The target was the DNA gyrase inhibitor from Cronobacter turicensis: MDYTIEHVLTRKIAGFHLVGPWEKTVPQGFEQLTLWVDNFHIQPQAWLAVYYDNPQQVAPEKLRADTVVEVPADFTLPENSVGVILTDLPGGQYAVARARVENHDFGTPWLAFFTRLHQDVRYQMAARPCFEIYLNDGKRDGYWEIDMYIPVQTSGE

The starting design was a 72-residue minibinder: RKFSKEEKENILRIAREALREVYGDDDDDDDDDDEIIRKALEILKDILDEGFAGMPMQFIIDLYEKLEEMLQ

Folding the sequences together gives this model.
Amino acid sequence: MDYTIEHVLTRKIAGFHLVGPWEKTVPQGFEQLTLWVDNFHIQPQAWLAVYYDNPQQVAPEKLRADTVVEVPADFTLPENSVGVILTDLPGGQYAVARARVENHDFGTPWLAFFTRLHQDVRYQMAARPCFEIYLNDGKRDGYWEIDMYIPVQTSGE
Amino acid sequence: RKFSKEEKENILRIAREALREVYGDDDDDDDDDDEIIRKALEILKDILDEGFAGMPMQFIIDLYEKLEEMLQ
């Protein structure tokens, strides 16, 4: 799997913060997000999932994630956006890889990316969340294309 | 826990993909299933020890456990 090292800008994100087992909360979070986007006529610049916890260290009931859309930096929430967060997704240095996801297998591309990046002695993982950007609607198209983001720092810093 | 033949084939397919990222296409063609599993477990352990956050890490945890069970 090929990847690039990119300096990305901080993104303004809006959507839902989720606490609980990700296999349950993340699909429900995208359902809530879709409803809010449609009802309030939001114009998403991107659709993202952001993951804040290591499942080896955090109990399933406490796992944190965001299901969000990217919005303009000057965006304000519409009135009555109940339960919607508006926050920043930190910019900085990231390893970035694009993958095609077949059969809902998001895990295999991420495994390939982690494996390849782990061999790259120039970089170490930084203490920011990993995230993915969805480039299409997989339900409509029969496959997903995604950009995967792993926060990195130059080794020895 | 026991895996069906199809589940084992799919788990091994994913393990072979991880080996190809590390060793290239030529290394995994000569290995038996147990050797593929042991090599994949080493790769997965190194990734898990880095402590990445996210849903993909849950997939890697689940895959590691399945591979351990297949050696028993």
């Amino acid at each position: 799997m090929d990847y690039t090292i990119e300096h990305v800008l901080t993104r303004k994100i809006a959507g839902f913060h989720l606490v609980g087992p990700w296999e349950k909360t993340v699909p429900q979070g995208f359902e809530q997000l879709t409803l809010w986007v449609d009802n309030f006529h939001i114009q998403p610049q991107a659709w993202l999932a952001v993951y804040y916890d290591n499942p080896q260290q955090v109990a399933p009931e406490k796992l944190r994630a965001d299901t969000v859309v990217e919005v303009p930096a000057d965006f304000t929430l519409p009135e009555n956006s109940v339960g919607v967060i508006l926050t920043d997704l930190p910019g900085g240095q990231y390893a970035v890889a694009r993958a095609r996801v077949e059969n809902h297998d998001f895990g295999t591309p991420w495994l390939a990316f982690f494996t390849r990046l782990h061999q790259d002695v120039r970089y170490q993982m930084a203490a920011r969340p990993c995230f993915e950007i969805y480039l299409n609607d997989g339900k409509r198209d029969g496959y997903w294309e995604i950009d995967m983001y792993i926060p990195v720092q130059t080794s020895g810093e | 826990r026991k895996f069906s033949k199809e589940e084992k084939e799919n788990i091994l397919r994913i393990a072979r993909e991880a080996l190809r990222e590390v060793y290239g296409d030529d290394d995994d063609d000569d290995d038996d299933d147990d050797e593929i599993i042991r090599k994949a477990l080493e790769i997965l352990k190194d990734i898990l020890d880095e402590g990445f956050a996210g849903m993909p890490m849950q997939f890697i945890i689940d895959l590691y456990e399945k591979l351990e069970e297949m050696l028993q």

The site had two sides. A target helix bearing Trp110, Leu111, Phe114, Thr115 and His118 met all three binder helices. Beside it, the target's Trp22 and the stretch from Tyr51 to Gln56 received the start of binder helix 3 and the loop before it. All structures and binding effects here were computed, and none has been tested experimentally. Each variant was made from the best design so far, the parent.

My read on I43M/D46Q/M55E/I60V was a predicted loss in affinity. Binder Met55 had rested against target Trp22 and Tyr51. Glutamate kept both and hydrogen-bonded to the tyrosine, but brought its charge near target Glu132, while binder Val60 lost target Leu111. Either cost could have outweighed the new hydrogen bond from binder Gln46 to target His118.

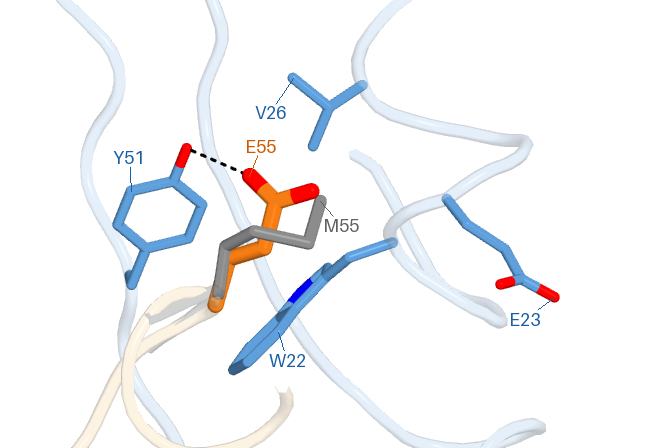
M55E beside target Trp22 and Tyr51, with the old side chain gray, the new one orange and target residues blue. Only one of the repeated predictions is pictured each time, with dashes for its possible hydrogen bonds; the text follows the consensus of the predictions, so the two can differ.

The M55P form performed slightly worse than the parent in the model. Proline, at the start of binder helix 3, kept target Tyr51 but no longer reached Trp22, and that lost hydrophobic contact may explain the small cost.

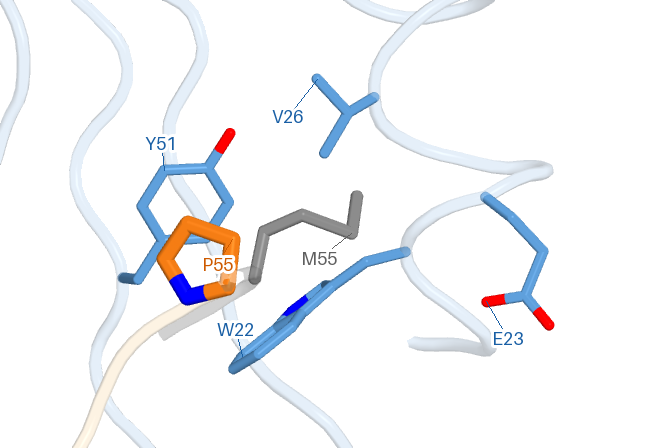
M55P near target Trp22 and Tyr51.

A53N left the predicted stability of the complex about unchanged. The alanine in the binder loop had touched target Asp53; asparagine added target Tyr52 and a hydrogen bond to the Asn54 backbone. Contacts lost along binder helices 1 and 2 may have offset this, and the starting design remained the parent.

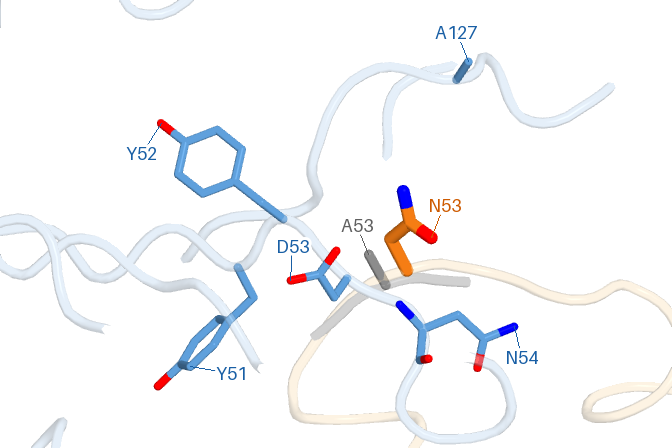
A53N with target Tyr52, Asp53 and Asn54.

I47M/L48M/F52G/M55P was expected to raise affinity slightly, and became the parent. Binder Met47 added target His118 to the isoleucine's contacts with Phe114 and Thr115. Binder Gly52 gave up aromatic packing against target Phe114 and Met125 for a backbone hydrogen bond to Asn54, and the backbone of binder Met48 bonded to target Gln56. Binder Pro55 now met target Trp110. No single mutation could be credited.

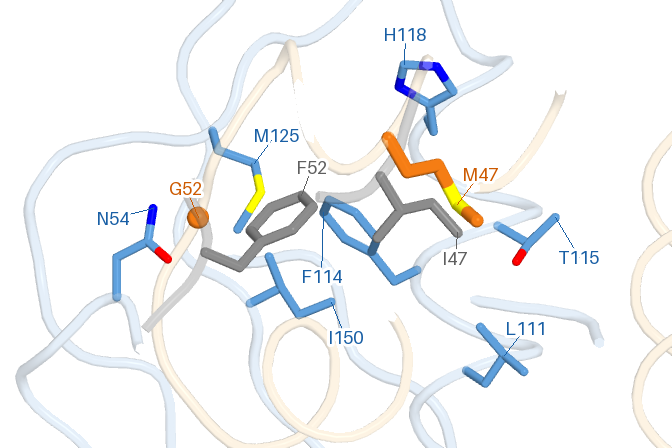
I47M and F52G among target Asn54, Phe114, Thr115, His118 and Met125.

The computed effect of D46S on binding was neutral, and it was not kept. In binder helix 2, serine hydrogen-bonded to target His118, which aspartate had only grazed. Such a bond may do little more than replace one to water.

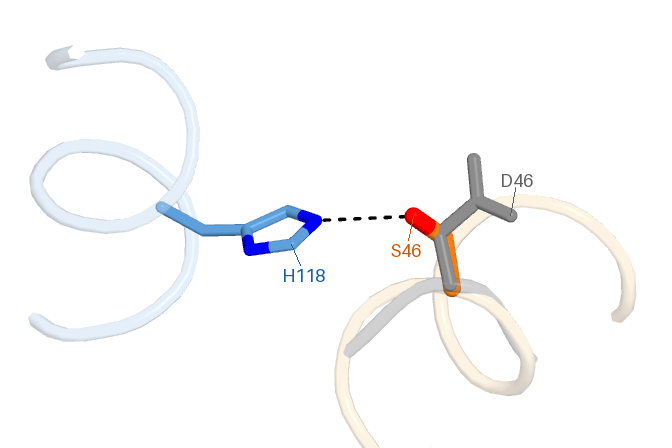
D46S opposite target His118.

I read M47W/G51Y/P55W/I61L as a large predicted loss in affinity. The binder could no longer be placed reliably, so its contacts could not be interpreted. Crowding was a plausible cause, since large aromatics replaced binder Met47 against the target helix, Pro55 against target Tyr51 and Trp110, and a glycine in the binder loop.

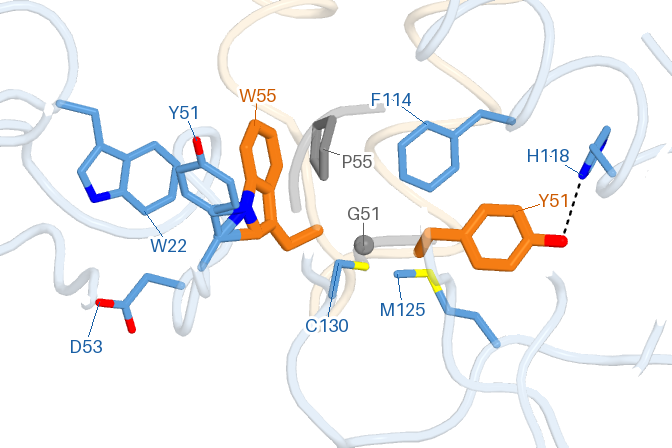
P55W and G51Y near target Trp22, Tyr51, Phe114 and His118, with the old binder superposed on the new pose.

The F59E variant was modelled as binding better than the parent and replaced it. Both side chains, on binder helix 3, lay against target Gly107. Elsewhere, binder Asp46 gained a hydrogen bond to target His118, and binder Glu50 reached target Phe114. The local contact did not explain the gain, though helix 2 may have settled more favorably.

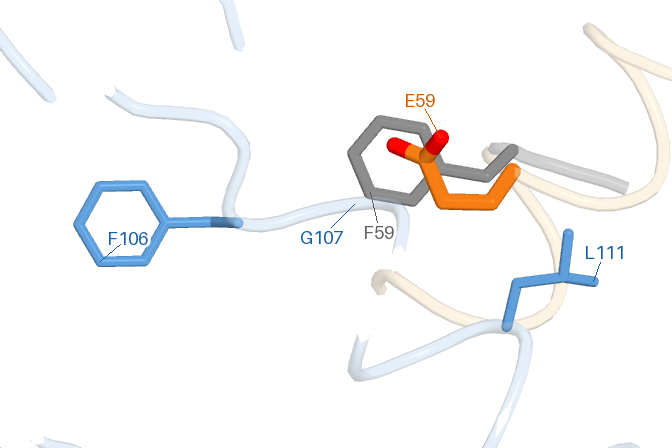
F59E beside target Phe106, Gly107 and Leu111.

I14L slightly destabilized the predicted complex. On binder helix 1, isoleucine had skimmed target Thr108 and Leu111, and leucine sat more firmly against the threonine. The contacts offered no reason for the loss.

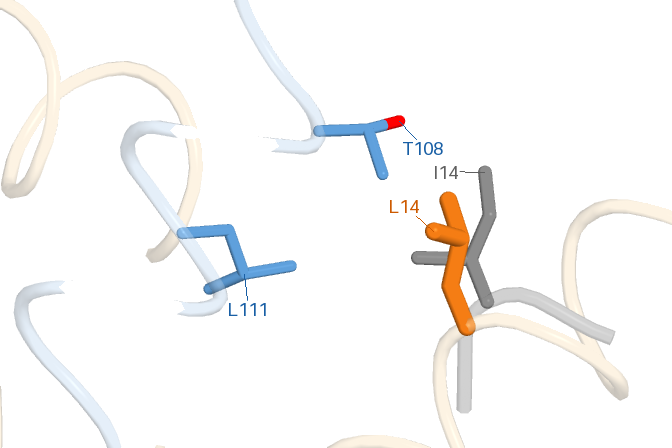
I14L facing target Thr108 and Leu111.

G51T was expected to leave affinity intact, and the parent stood. Like the glycine, threonine in this binder loop only brushed the target around Asn54 and Met125, which suggested room for a small side chain but little for it to grip.

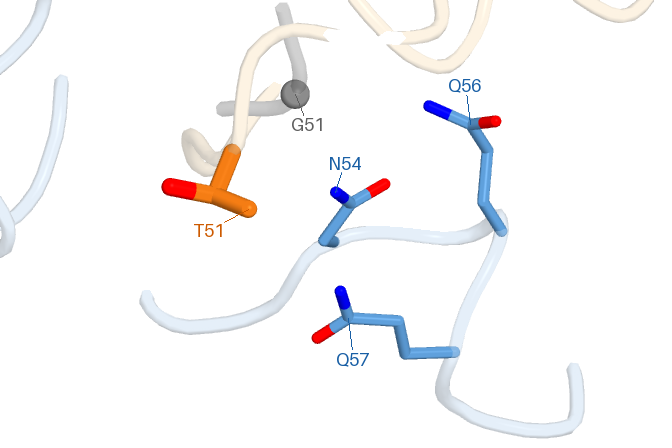
G51T near target Asn54, Gln56 and Gln57.

The predicted effect of E21Q was neutral, so glutamate stayed. On binder helix 1, glutamine traded the salt bridge with target Arg116 for a hydrogen bond and still bonded to the target's Met1 backbone. The charge seemed dispensable when a polar group of similar reach remained.

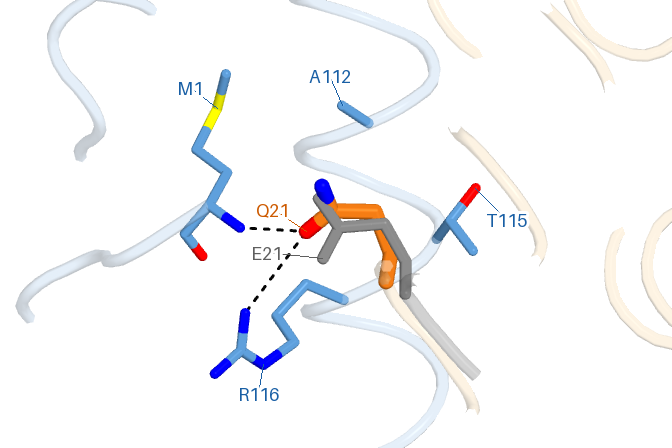
E21Q with target Met1, Ala112, Thr115 and Arg116.

My read on P56Y was no real difference in predicted affinity, and it was set aside. Tyrosine in binder helix 3 kept the proline's contacts with target Trp110 and Phe114 and extended to Ile150. However, binder Gly52 and Gly54 lost their backbone hydrogen bonds to target Asn54 and Asp53, perhaps cancelling the extra burial.

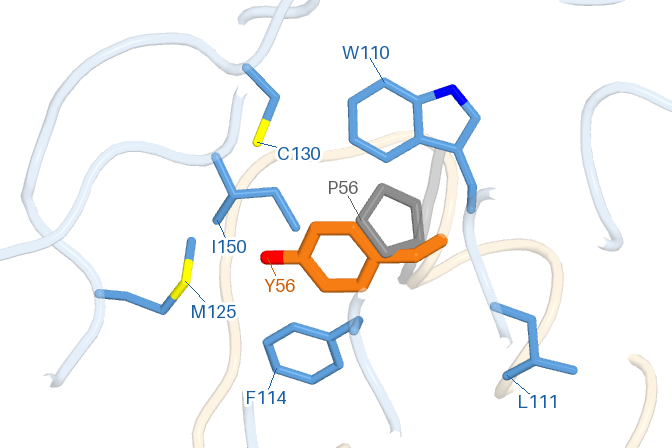
P56Y among target Trp110, Phe114 and Ile150.

The E50K/A53D/E59D/I60Y form performed far worse than the parent in the model, with no trustworthy bound arrangement. It changed the binder glutamate that had bonded to target His118, put an acid where alanine had touched target Asp53, shortened binder residue 59 and added bulk near target Phe114. Repulsion or crowding could have contributed, but the causes could not be separated.

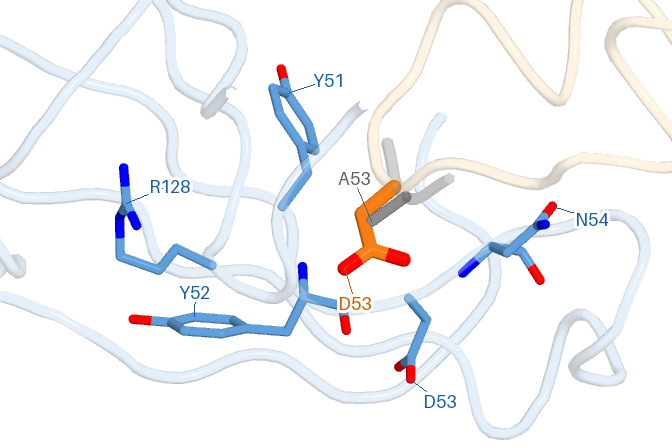
A53D near target Asp53, Asn54 and Arg128.

A53N, tried on the current parent, stabilized the predicted complex and was carried forward. Where alanine had touched target Asp53, asparagine also met Tyr52 and hydrogen-bonded to the target backbone at Asn54, Ala127 and Arg128. It had not bonded to that second target loop in the starting design, so the intervening mutations may have positioned its amide to bridge the two.

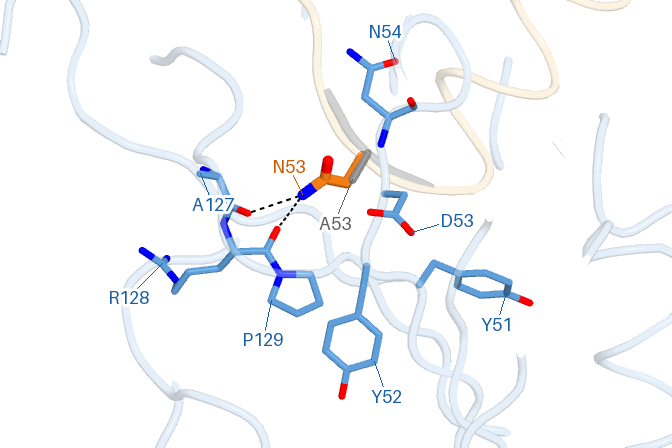
A53N with target Tyr52, Asn54, Ala127 and Arg128.

E59F was expected to lower affinity. The restored ring touched target Thr108 and Leu111 as well as Gly107, but binder Asp46 lost its bond to target His118 and binder Glu50 left target Phe114. This mirrored F59E, suggesting that the seating of helix 2 mattered more than the added hydrophobic contact.

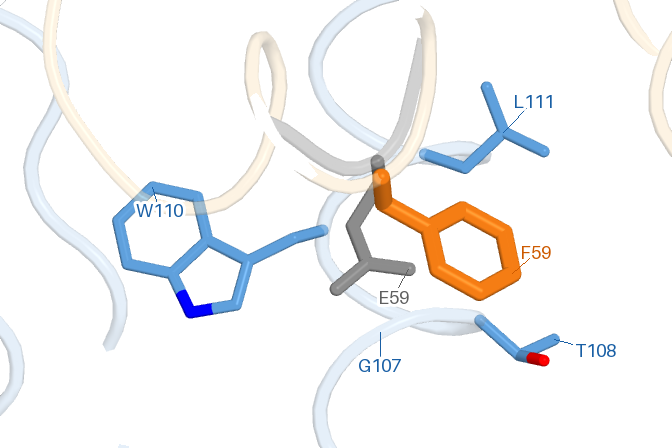
E59F against target Gly107, Thr108 and Leu111.

M48L had a neutral computed effect and was not retained. Leucine in binder helix 2 lay against target Gln56 as methionine had, and added a backbone hydrogen bond to it. Either nonpolar side chain apparently served.

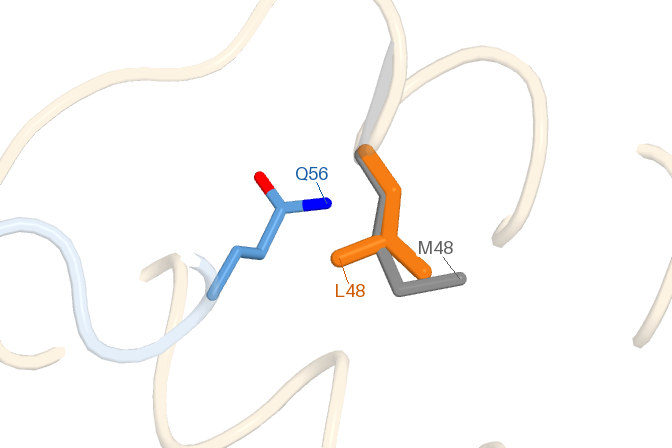
M48L beside target Gln56.

I read K39R/M48L/P55M/E59F as a large drop in predicted affinity. Binder residue 39 made no lasting target contact in either form, and binder Met55 kept the proline's partners, target Tyr51 and Trp110. Helix 2 again lost contacts with target His118 and Phe114. E59F, unfavorable alone, probably contributed, but the contacts did not account for the size of the drop.

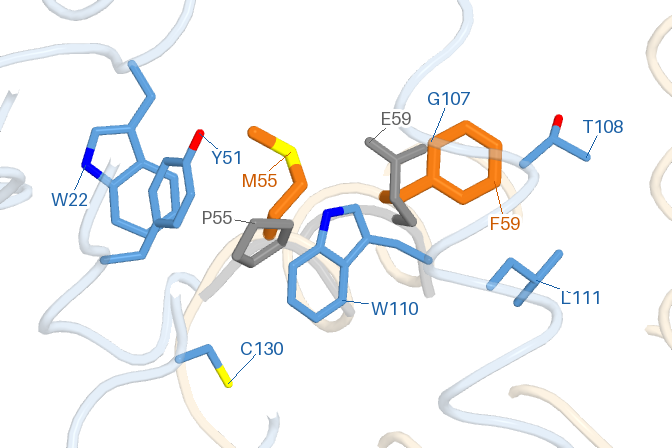
P55M and E59F with target Tyr51, Gly107, Trp110 and Leu111.

The E17V variant was predicted to outperform the parent and took its place. Glutamate on binder helix 1 had found no stable partner, whereas valine settled against target Thr108 and Ala112, whose methyl groups plausibly suited a compact nonpolar side chain. Nearby, binder Arg13 gained a salt bridge to target Asp105.

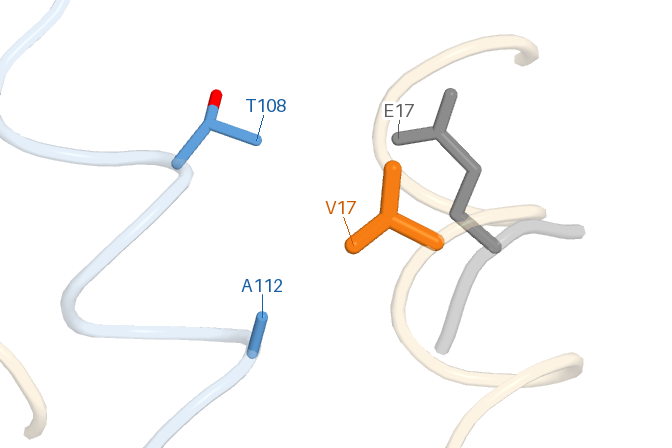
E17V facing target Thr108 and Ala112.

V22Y left the modelled complex about as stable as before, and valine stayed. Tyrosine extended this helix 1 contact from target Gln119 to Thr115 and His118, but binder Val17 lost target Ala112 and binder Glu50 lost target Phe114, possibly an even trade.

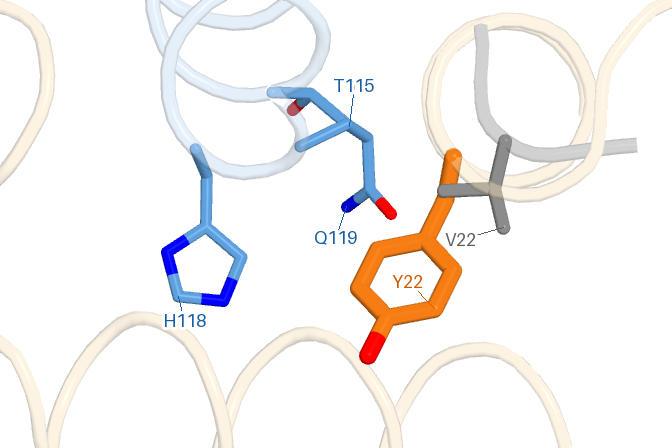
V22Y alongside target Thr115, His118 and Gln119.

I14L, now with Val17 in the binder, was expected to leave affinity intact and was not adopted. Leucine engaged target Thr108 and Leu111 more fully than isoleucine, while hydrogen bonds to target His118 and Gln119 disappeared elsewhere. Closer packing here had helped in neither background.

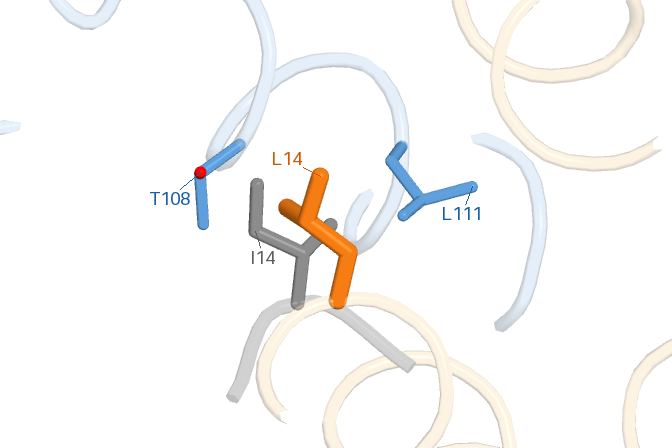
I14L with target Thr108 and Leu111.

The best design carried E17V/I47M/L48M/F52G/A53N/M55P/F59E and was predicted to bind far better than the start, with a confidently modelled interface: RKFSKEEKENILRIARVALREVYGDDDDDDDDDDEIIRKALEILKDMMDEGGNGPPMQEIIDLYEKLEEMLQ

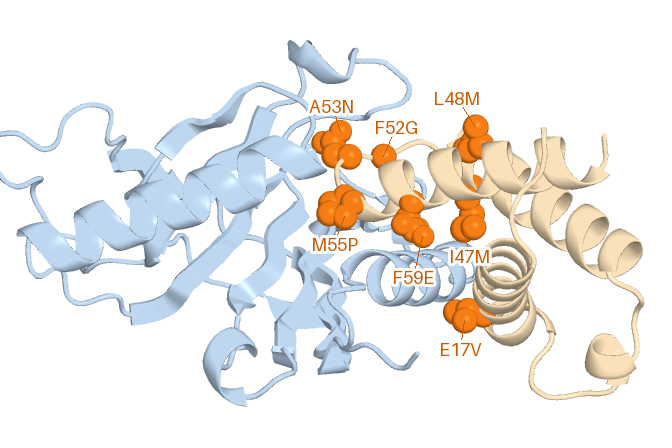
The whole final complex, with the target pale blue, the binder pale orange and side chains that differ from the start as orange spheres.

For this target, the predictions favored moderately sized nonpolar side chains along its helix: binder Val17 against target Thr108 and Ala112, binder Met47 and Ile60 against target Phe114, and binder Pro55 and Pro56 around target Trp110, although Pro55 was accepted only in combination. Polar residues bordered this patch, with glutamate or glutamine at binder position 21 for target Arg116, and binder Asp46 and Glu50 for target His118. In the binder loop, the favored arrangement had Gly52 and Gly54 bonding through their backbones and Asn53 bridging two target loops. Binder position 59 did better with glutamate than phenylalanine, whichever way the swap was made.

The predictions argued against adding several large aromatics at once and, less certainly because the mutations came in groups, against acids at binder positions 53 and 55, near target Asp53 and Glu132. Extra contact at binder positions 14, 22 and 56 brought no predicted benefit, so a new contact was best judged together with what it displaced.